# Mutating a nanobody against reactive intermediate/imine deaminase

The target is reactive intermediate/imine deaminase from Actinomycetes: MSDVVRTQFADGRTRPYSASAAAGGTIFLCGQVPTRADGTTPADIAGQVRQAFDNLEAVLAEAGSTLSHLLKLTVYLADLDEFDAYNAAYLARLEGHPLPPRTTVQVAGFRGDKRIEIDAVAASTT

Starting nanobody, numbered sequentially along the chain: QVQLVESGGGVVQPGRSLRLSCAASGSGIIFSDMGWYRQAPGKQRELVASISRGGKYTNYADSVKGRFTISRDNSKNTMYLQMNSLKPEDTAVYYCYAYAIRLRGGIYTAAGDYWGQGTQVTVSS

Here is the predicted structure of the unmutated complex.
Amino acid sequence: MSDVVRTQFADGRTRPYSASAAAGGTIFLCGQVPTRADGTTPADIAGQVRQAFDNLEAVLAEAGSTLSHLLKLTVYLADLDEFDAYNAAYLARLEGHPLPPRTTVQVAGFRGDKRIEIDAVAASTT
Amino acid sequence: QVQLVESGGGVVQPGRSLRLSCAASGSGIIFSDMGWYRQAPGKQRELVASISRGGKYTNYADSVKGRFTISRDNSKNTMYLQMNSLKPEDTAVYYCYAYAIRLRGGIYTAAGDYWGQGTQVTVSS
Repeated sequence: MSDVVRTQFADGRTRPYSASAAAGGTIFLCGQVPTRADGTTPADIAGQVRQAFDNLEAVLAEAGSTLSHLLKLTVYLADLDEFDAYNAAYLARLEGHPLPPRTTVQVAGFRGDKRIEIDAVAASTT
Repeated sequence: QVQLVESGGGVVQPGRSLRLSCAASGSGIIFSDMGWYRQAPGKQRELVASISRGGKYTNYADSVKGRFTISRDNSKNTMYLQMNSLKPEDTAVYYCYAYAIRLRGGIYTAAGDYWGQGTQVTVSS
């Protein structure tokens, strides 16, 4: 069995899941929600997309990867009627990075005021 | 090319109401989320209320919840803020905000975040 390397969250809070788990150069990341460090969530869909990707980028860096090394994205939206606004913000945020394989689907809902969550798989750069 | 124009501000006594409007325009532009922010002298600009394009998602600052109502009419590209039971602490410049997207090459891309010039609301006896 290959060794599994895990990262935890930099804020020191206990959670019932790891920030990432990696084996064989492949990194699986926990779902990224658009929560700021102060616990608030941006009010608008574009702000939520930006924040969720900022959070993803931070966890990738701790795990030895980058937004340019994504192998797969799965994006969960609260409402597919917001697809065009989400996609516009996504393309703007990933400008300069290769666009990864992506699945976008609607879910029944999220806790609180979240309208997006991002699930990612990445390749290690180290 | 994208314009946001606020109207409806003024001077009113405590307990009264005002209705703000924000008319948004721009050729080839779709306005996604819109919102009202306010800034009192010496304070940071803060969110008052926001609304998604479909109207399904609204947010309110705790200080205005139950007193203010945000709405929008996409056929007129206009957003509204009904401000009831106004208090002296509601005194501020109110700014319209919108996120805008534009169709380019068959895909909607970001046109940007846009702000109006602001309208003054003053609540005083």

All structures and binding changes here are a computational model's predictions, with nothing measured in the lab.

## D33L/L103V

The binder's D33, in CDR1, lies against target D44, hydrogen-bonds to the I45 backbone and forms a salt bridge with R115, though it sits near the like-charged E82. L103 in CDR3 has no consistent target contact.

The double mutant is far less likely to bind, by the model, and cannot be docked reliably. Leucine can make neither polar bond, so D33L is the likelier culprit. The starting sequence remains the current lead.

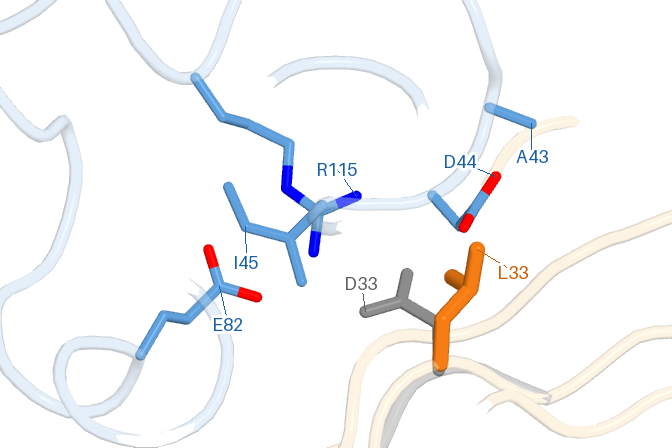
D33L overlaid on the lead's pose near target D44, I45 and R115, with the old side chain gray, the new one orange and target residues blue. These views use one predicted model apiece and draw its polar contacts as dashes; the text goes by what most predictions agree on, which may be fewer bonds.

## Y108M

Y108 in CDR3 rests against target D84. With methionine here, the model finds binding less likely. M108 still touches D84, so a broad, rigid ring may suit this helix surface better than a flexible chain.

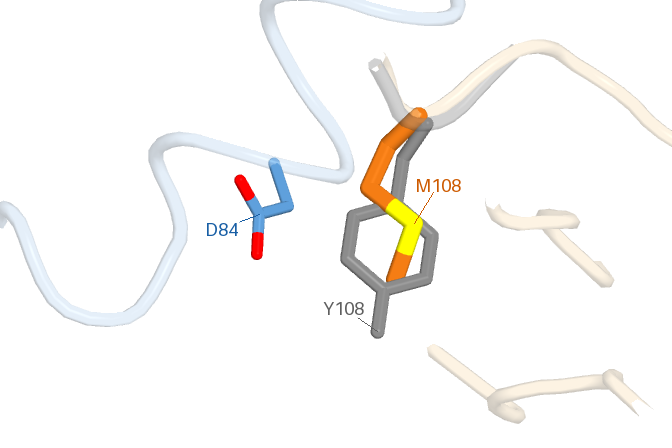
Y108M beside target D84.

## D33H/K56H

Histidines replace D33, the partner of target R115, and K56 in CDR2, which pairs with target D79. Predicted binding becomes far less likely, with no dependable pose. Histidine is mostly uncharged at neutral pH, so both salt bridges are probably lost.

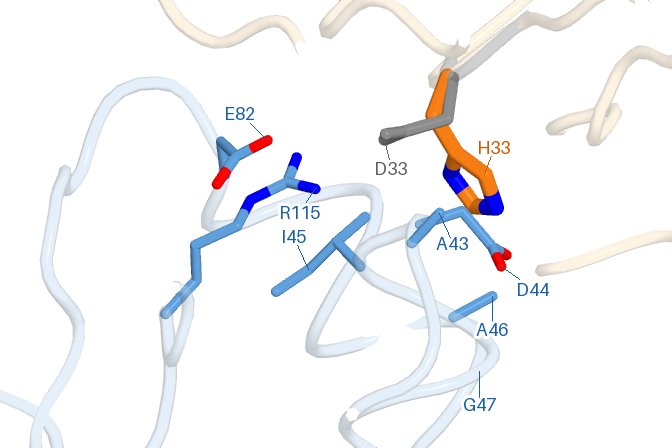
D33H on the lead's pose, near target D44, I45, E82 and R115.

## K56T

This design changes only the lysine that bridges to target D79. It is far less likely to bind, according to the model, which cannot settle on a placement. Threonine is short and neutral, suggesting that this position needs lysine's reach and charge.

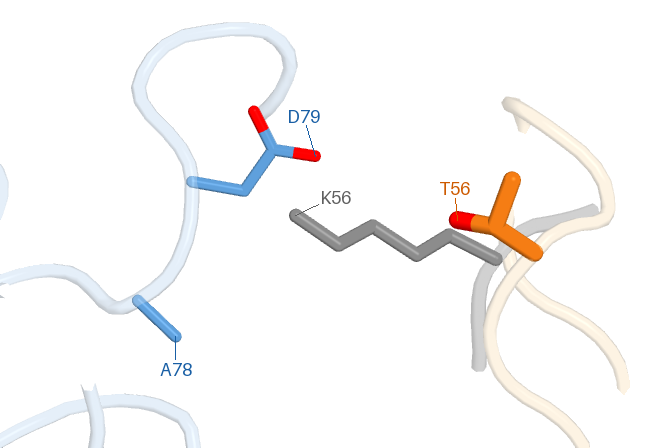
K56T on the lead's pose, beside target A78 and D79.

## Y108F/D113G

Binder Y108 contacts target D84, while binder D113, also in CDR3, pairs with target R50 and lies close to the acidic D44. The model rates this pair of mutations far less likely to bind and gives no trustworthy complex. Losing the R50 bridge may outweigh any relief from repulsion, though the missing tyrosine hydroxyl could also contribute.

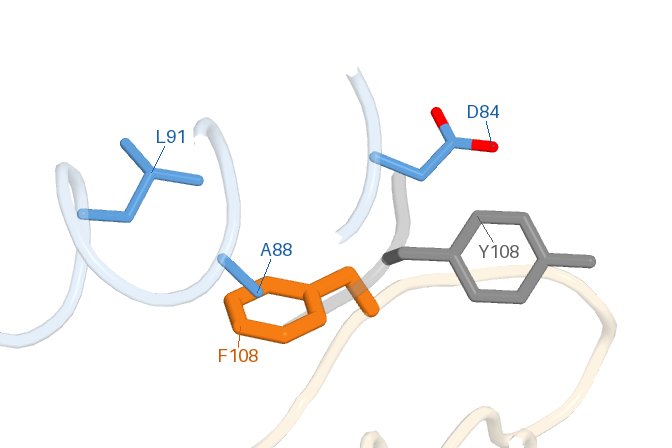
Y108F on the lead's pose, near target D84, A88 and L91.

## Y57R/Y99K

Y57 in CDR2 lies against target D79, E82 and R115. Y99 in CDR3 touches target A46 and hydrogen-bonds to the A89 backbone.

With both made basic, binding is far less likely in the model, and the pose is uncertain. Lysine may be a poor match for the alanine patch, and arginine could repel target R115, but the two effects cannot be separated.

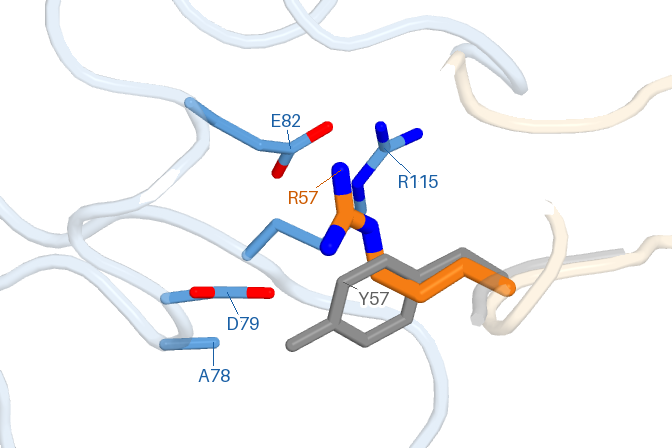
Y57R on the lead's pose, near target D79, E82 and R115.

## I107P

I107 in CDR3 only grazes target N87 and L91. The proline design comes out far less likely to bind in the prediction.

P107 has no consistent contact, and the nanobody shifts: Y57 leaves target E82, N59 loses its hydrogen bond to the A43 backbone, and Y108 leaves D84. Proline's constrained backbone probably reshapes the loop, with effects well beyond the mutated site.

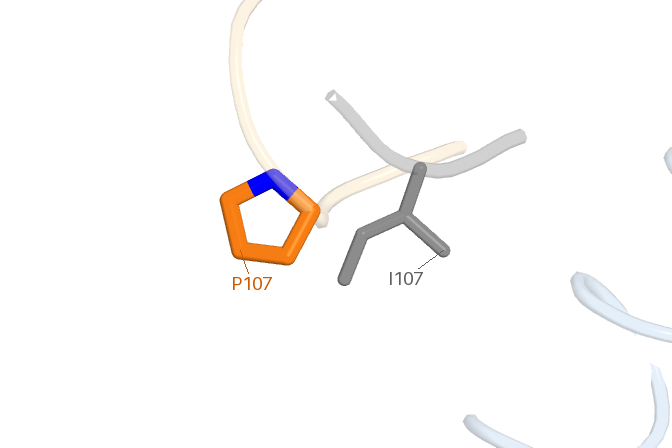
I107P, with the old binder overlaid on the new pose.

## S50I/T109Y

S50 in CDR2 just brushes target A43, and T109 in CDR3 lightly touches target A88 and L91. By the model, this design is more likely to bind, and it becomes the current lead.

I50 now sits against A43 and D44, and Y109 against L91. Both larger side chains plausibly fill empty space, though neither is tested alone. Elsewhere, D33 gains packing with target I45, K56 a bridge to D81, and N59 a hydrogen bond to target D113 in place of A43. Y57 loses contact with D79 and E82.

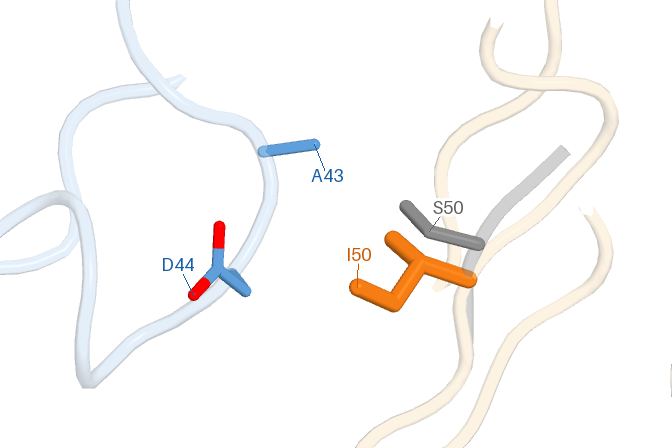
S50I beside target A43 and D44.

## D33Y/Y108P

D33 holds target I45 and R115, and Y108 leans on target D84. Mutating both leaves the nanobody far less likely to bind, with no convincing modelled pose. Tyrosine probably crowds a site suited to a small acid, while proline removes a ring and may distort CDR3.

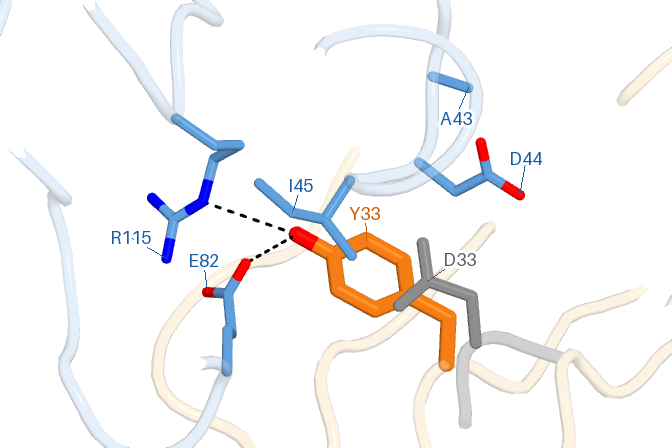
D33Y among target D44, I45, E82 and R115.

## I101L/Y108D

I101 in CDR3 nestles against target D84, A85 and A88, and Y108 shares the D84 contact. The predicted chance of binding drops sharply.

L101 keeps D84 and A85 but loses A88, and D108 makes no lasting contact. Y109 gains contacts with target D84 and N87, but K56 loses its D81 bridge and Y99 its hydrogen bond. Repulsion between D108 and D84 is a plausible cause, perhaps alongside a poorer fit for leucine.

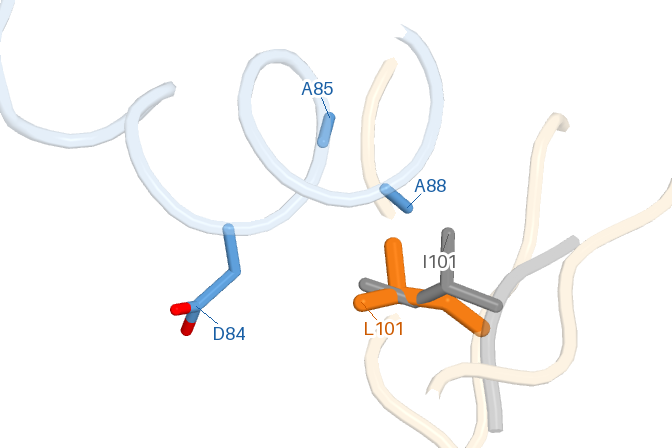
I101L beside target D84, A85 and A88.

## Y108F/Y109F

These mutations strip the hydroxyls from the tyrosines touching target D84 and L91. The model judges the result less likely to bind. Both rings keep their partners, while D33 loses its packing with target I45 and K56 its D81 bridge. The local contacts do not explain why a hydroxyl would matter.

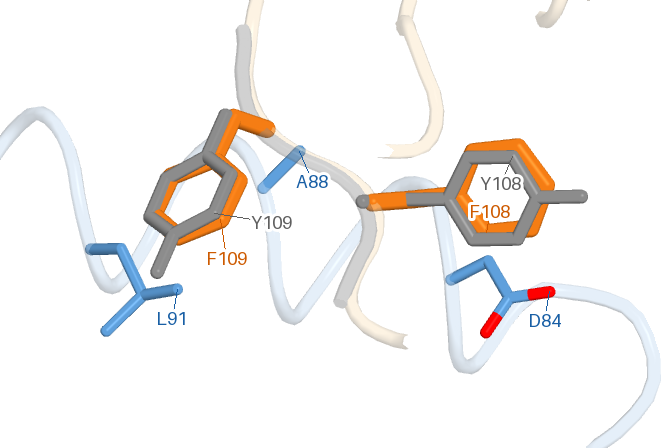
Y108F/Y109F near target D84, A88 and L91.

## S32Y

S32 in CDR1 makes only glancing contact with target I45 and A85. Tyrosine makes predicted binding far less likely, and no clear pose emerges. There may simply be no room for a ring next to binder D33.

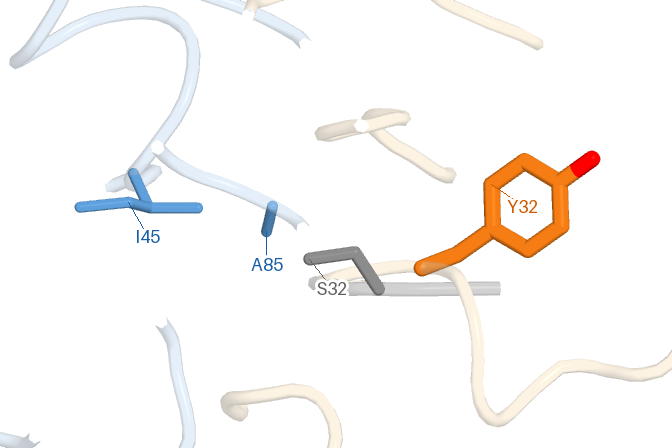
S32Y on the lead's pose, near target I45 and A85.

## D33I

Here the aspartate that bonds to target I45 and R115 is mutated on its own. The design is far less likely to bind, by the model, and has no reliable placement. This isolates the importance of D33, most likely because its carboxylate satisfies both a backbone NH and an arginine.

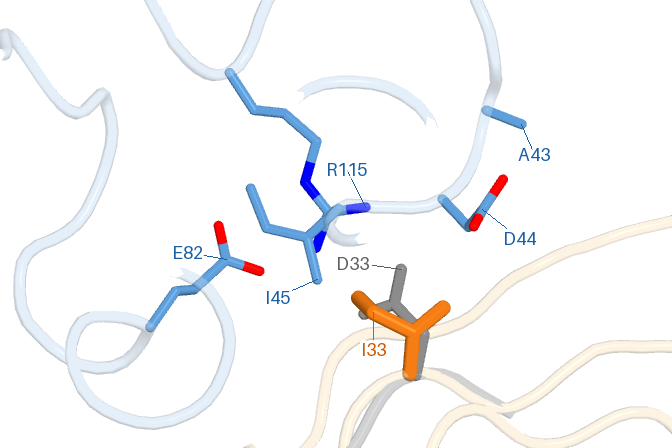
D33I on the lead's pose, near target D44, I45 and R115.

## G54K/Y99F

G54 in CDR2 has no regular target contact. Y99 touches target A46 and A85 and hydrogen-bonds to the A89 backbone. Binding is more likely in the model, making this the current lead.

K54 forms a salt bridge with target D81, K56 moves from D81 to D79, and Y57 regains D79 and E82. F99 gives up the hydrogen bond but lies against A46 and A89. The added charge pairing, a nonpolar ring among alanines, or both could explain the gain.

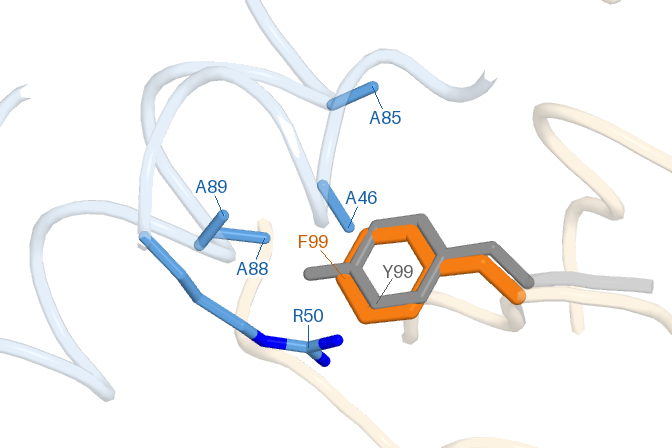
Y99F among target A46, A85, A88 and A89.

## K56Y/Y97R

K56 pairs with target D79, and Y97 in CDR3 only skims target D44 in the current lead. The model finds this design far less likely to bind and cannot place it with confidence. As with K56T, losing the lysine may be enough, so the effect of Y97R is unknown.

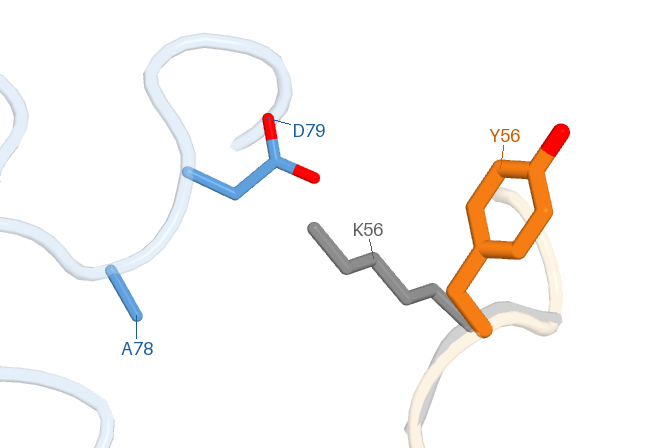
K56Y on the lead's pose, beside target A78 and D79.

## I50K

Binder I50 sits against target A43 and D44. With lysine, the computed likelihood of binding falls steeply.

K50 keeps both contacts and even adds a salt bridge to D44, so contacts alone do not explain the result. Burying a charge here may cost more in lost hydration than the bridge returns.

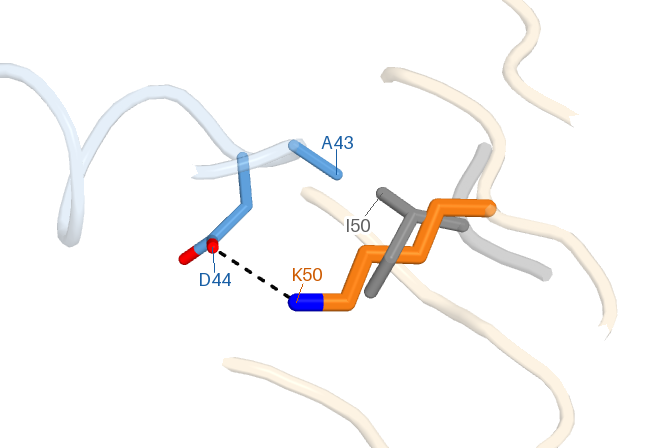
I50K beside target A43 and D44.

## D33L/F99Y

Leucine replaces the aspartate that engages target I45 and R115, and F99, on target A46 and A89, reverts to tyrosine. The prediction is a nanobody far less likely to bind, without a credible pose. Earlier leads tolerate Y99, which points to D33L as the probable cause.

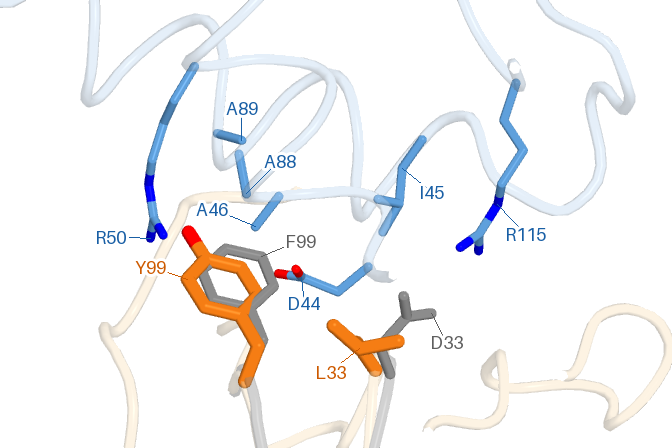
D33L/F99Y on the lead's pose, near target I45, A46, A89 and R115.

## N59K

N59 in CDR2 touches target A43 and hydrogen-bonds to target D113. The lysine design is more likely to bind, by the model, and takes over as the current lead.

K59 lies against both residues and forms a salt bridge with target D113, probably a better match than the neutral amide. Framework L47 and Y97 gain packing with target A43 and D44 respectively, while Y57 leaves D79 and E82.

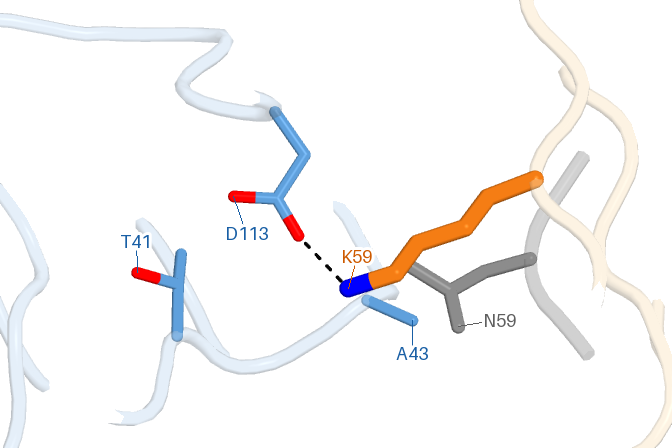
N59K near target T41, A43 and D113.

## What this target wants from a binder

The best design carries S50I/G54K/N59K/Y99F/T109Y. The model predicts its interface confidently and rates it far more likely to bind than the start.

Its sequence is: QVQLVESGGGVVQPGRSLRLSCAASGSGIIFSDMGWYRQAPGKQRELVAIISRKGKYTKYADSVKGRFTISRDNSKNTMYLQMNSLKPEDTAVYYCYAFAIRLRGGIYYAAGDYWGQGTQVTVSS

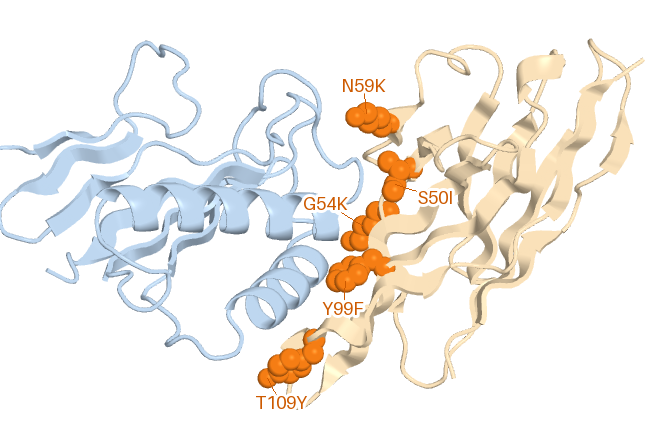
The final complex, with the target pale blue, the binder pale orange and the mutated side chains as orange spheres.

The predictions favor aspartate at binder position 33, facing target R115 and the I45 backbone, with a small neighbor at 32. They also favor lysines at 54, 56 and 59 to meet target D79, D81 and D113. The binder's own D113, paired with target R50, looks worth keeping, although it is never mutated alone.

For packing, the model prefers isoleucine at 50 against target A43 and D44. It also favors a CDR3 face of F99, I101, Y108 and Y109 along the target helix from D84 to L91, though most of these are tested only in pairs.

The changes to avoid, by these predictions, are replacing binder D33 or K56, adding bulk at 32, placing lysine at 50, putting proline at 107 and removing the ring at 108. Positive charge seems to help where it reaches a target acid without replacing a hydrophobic contact.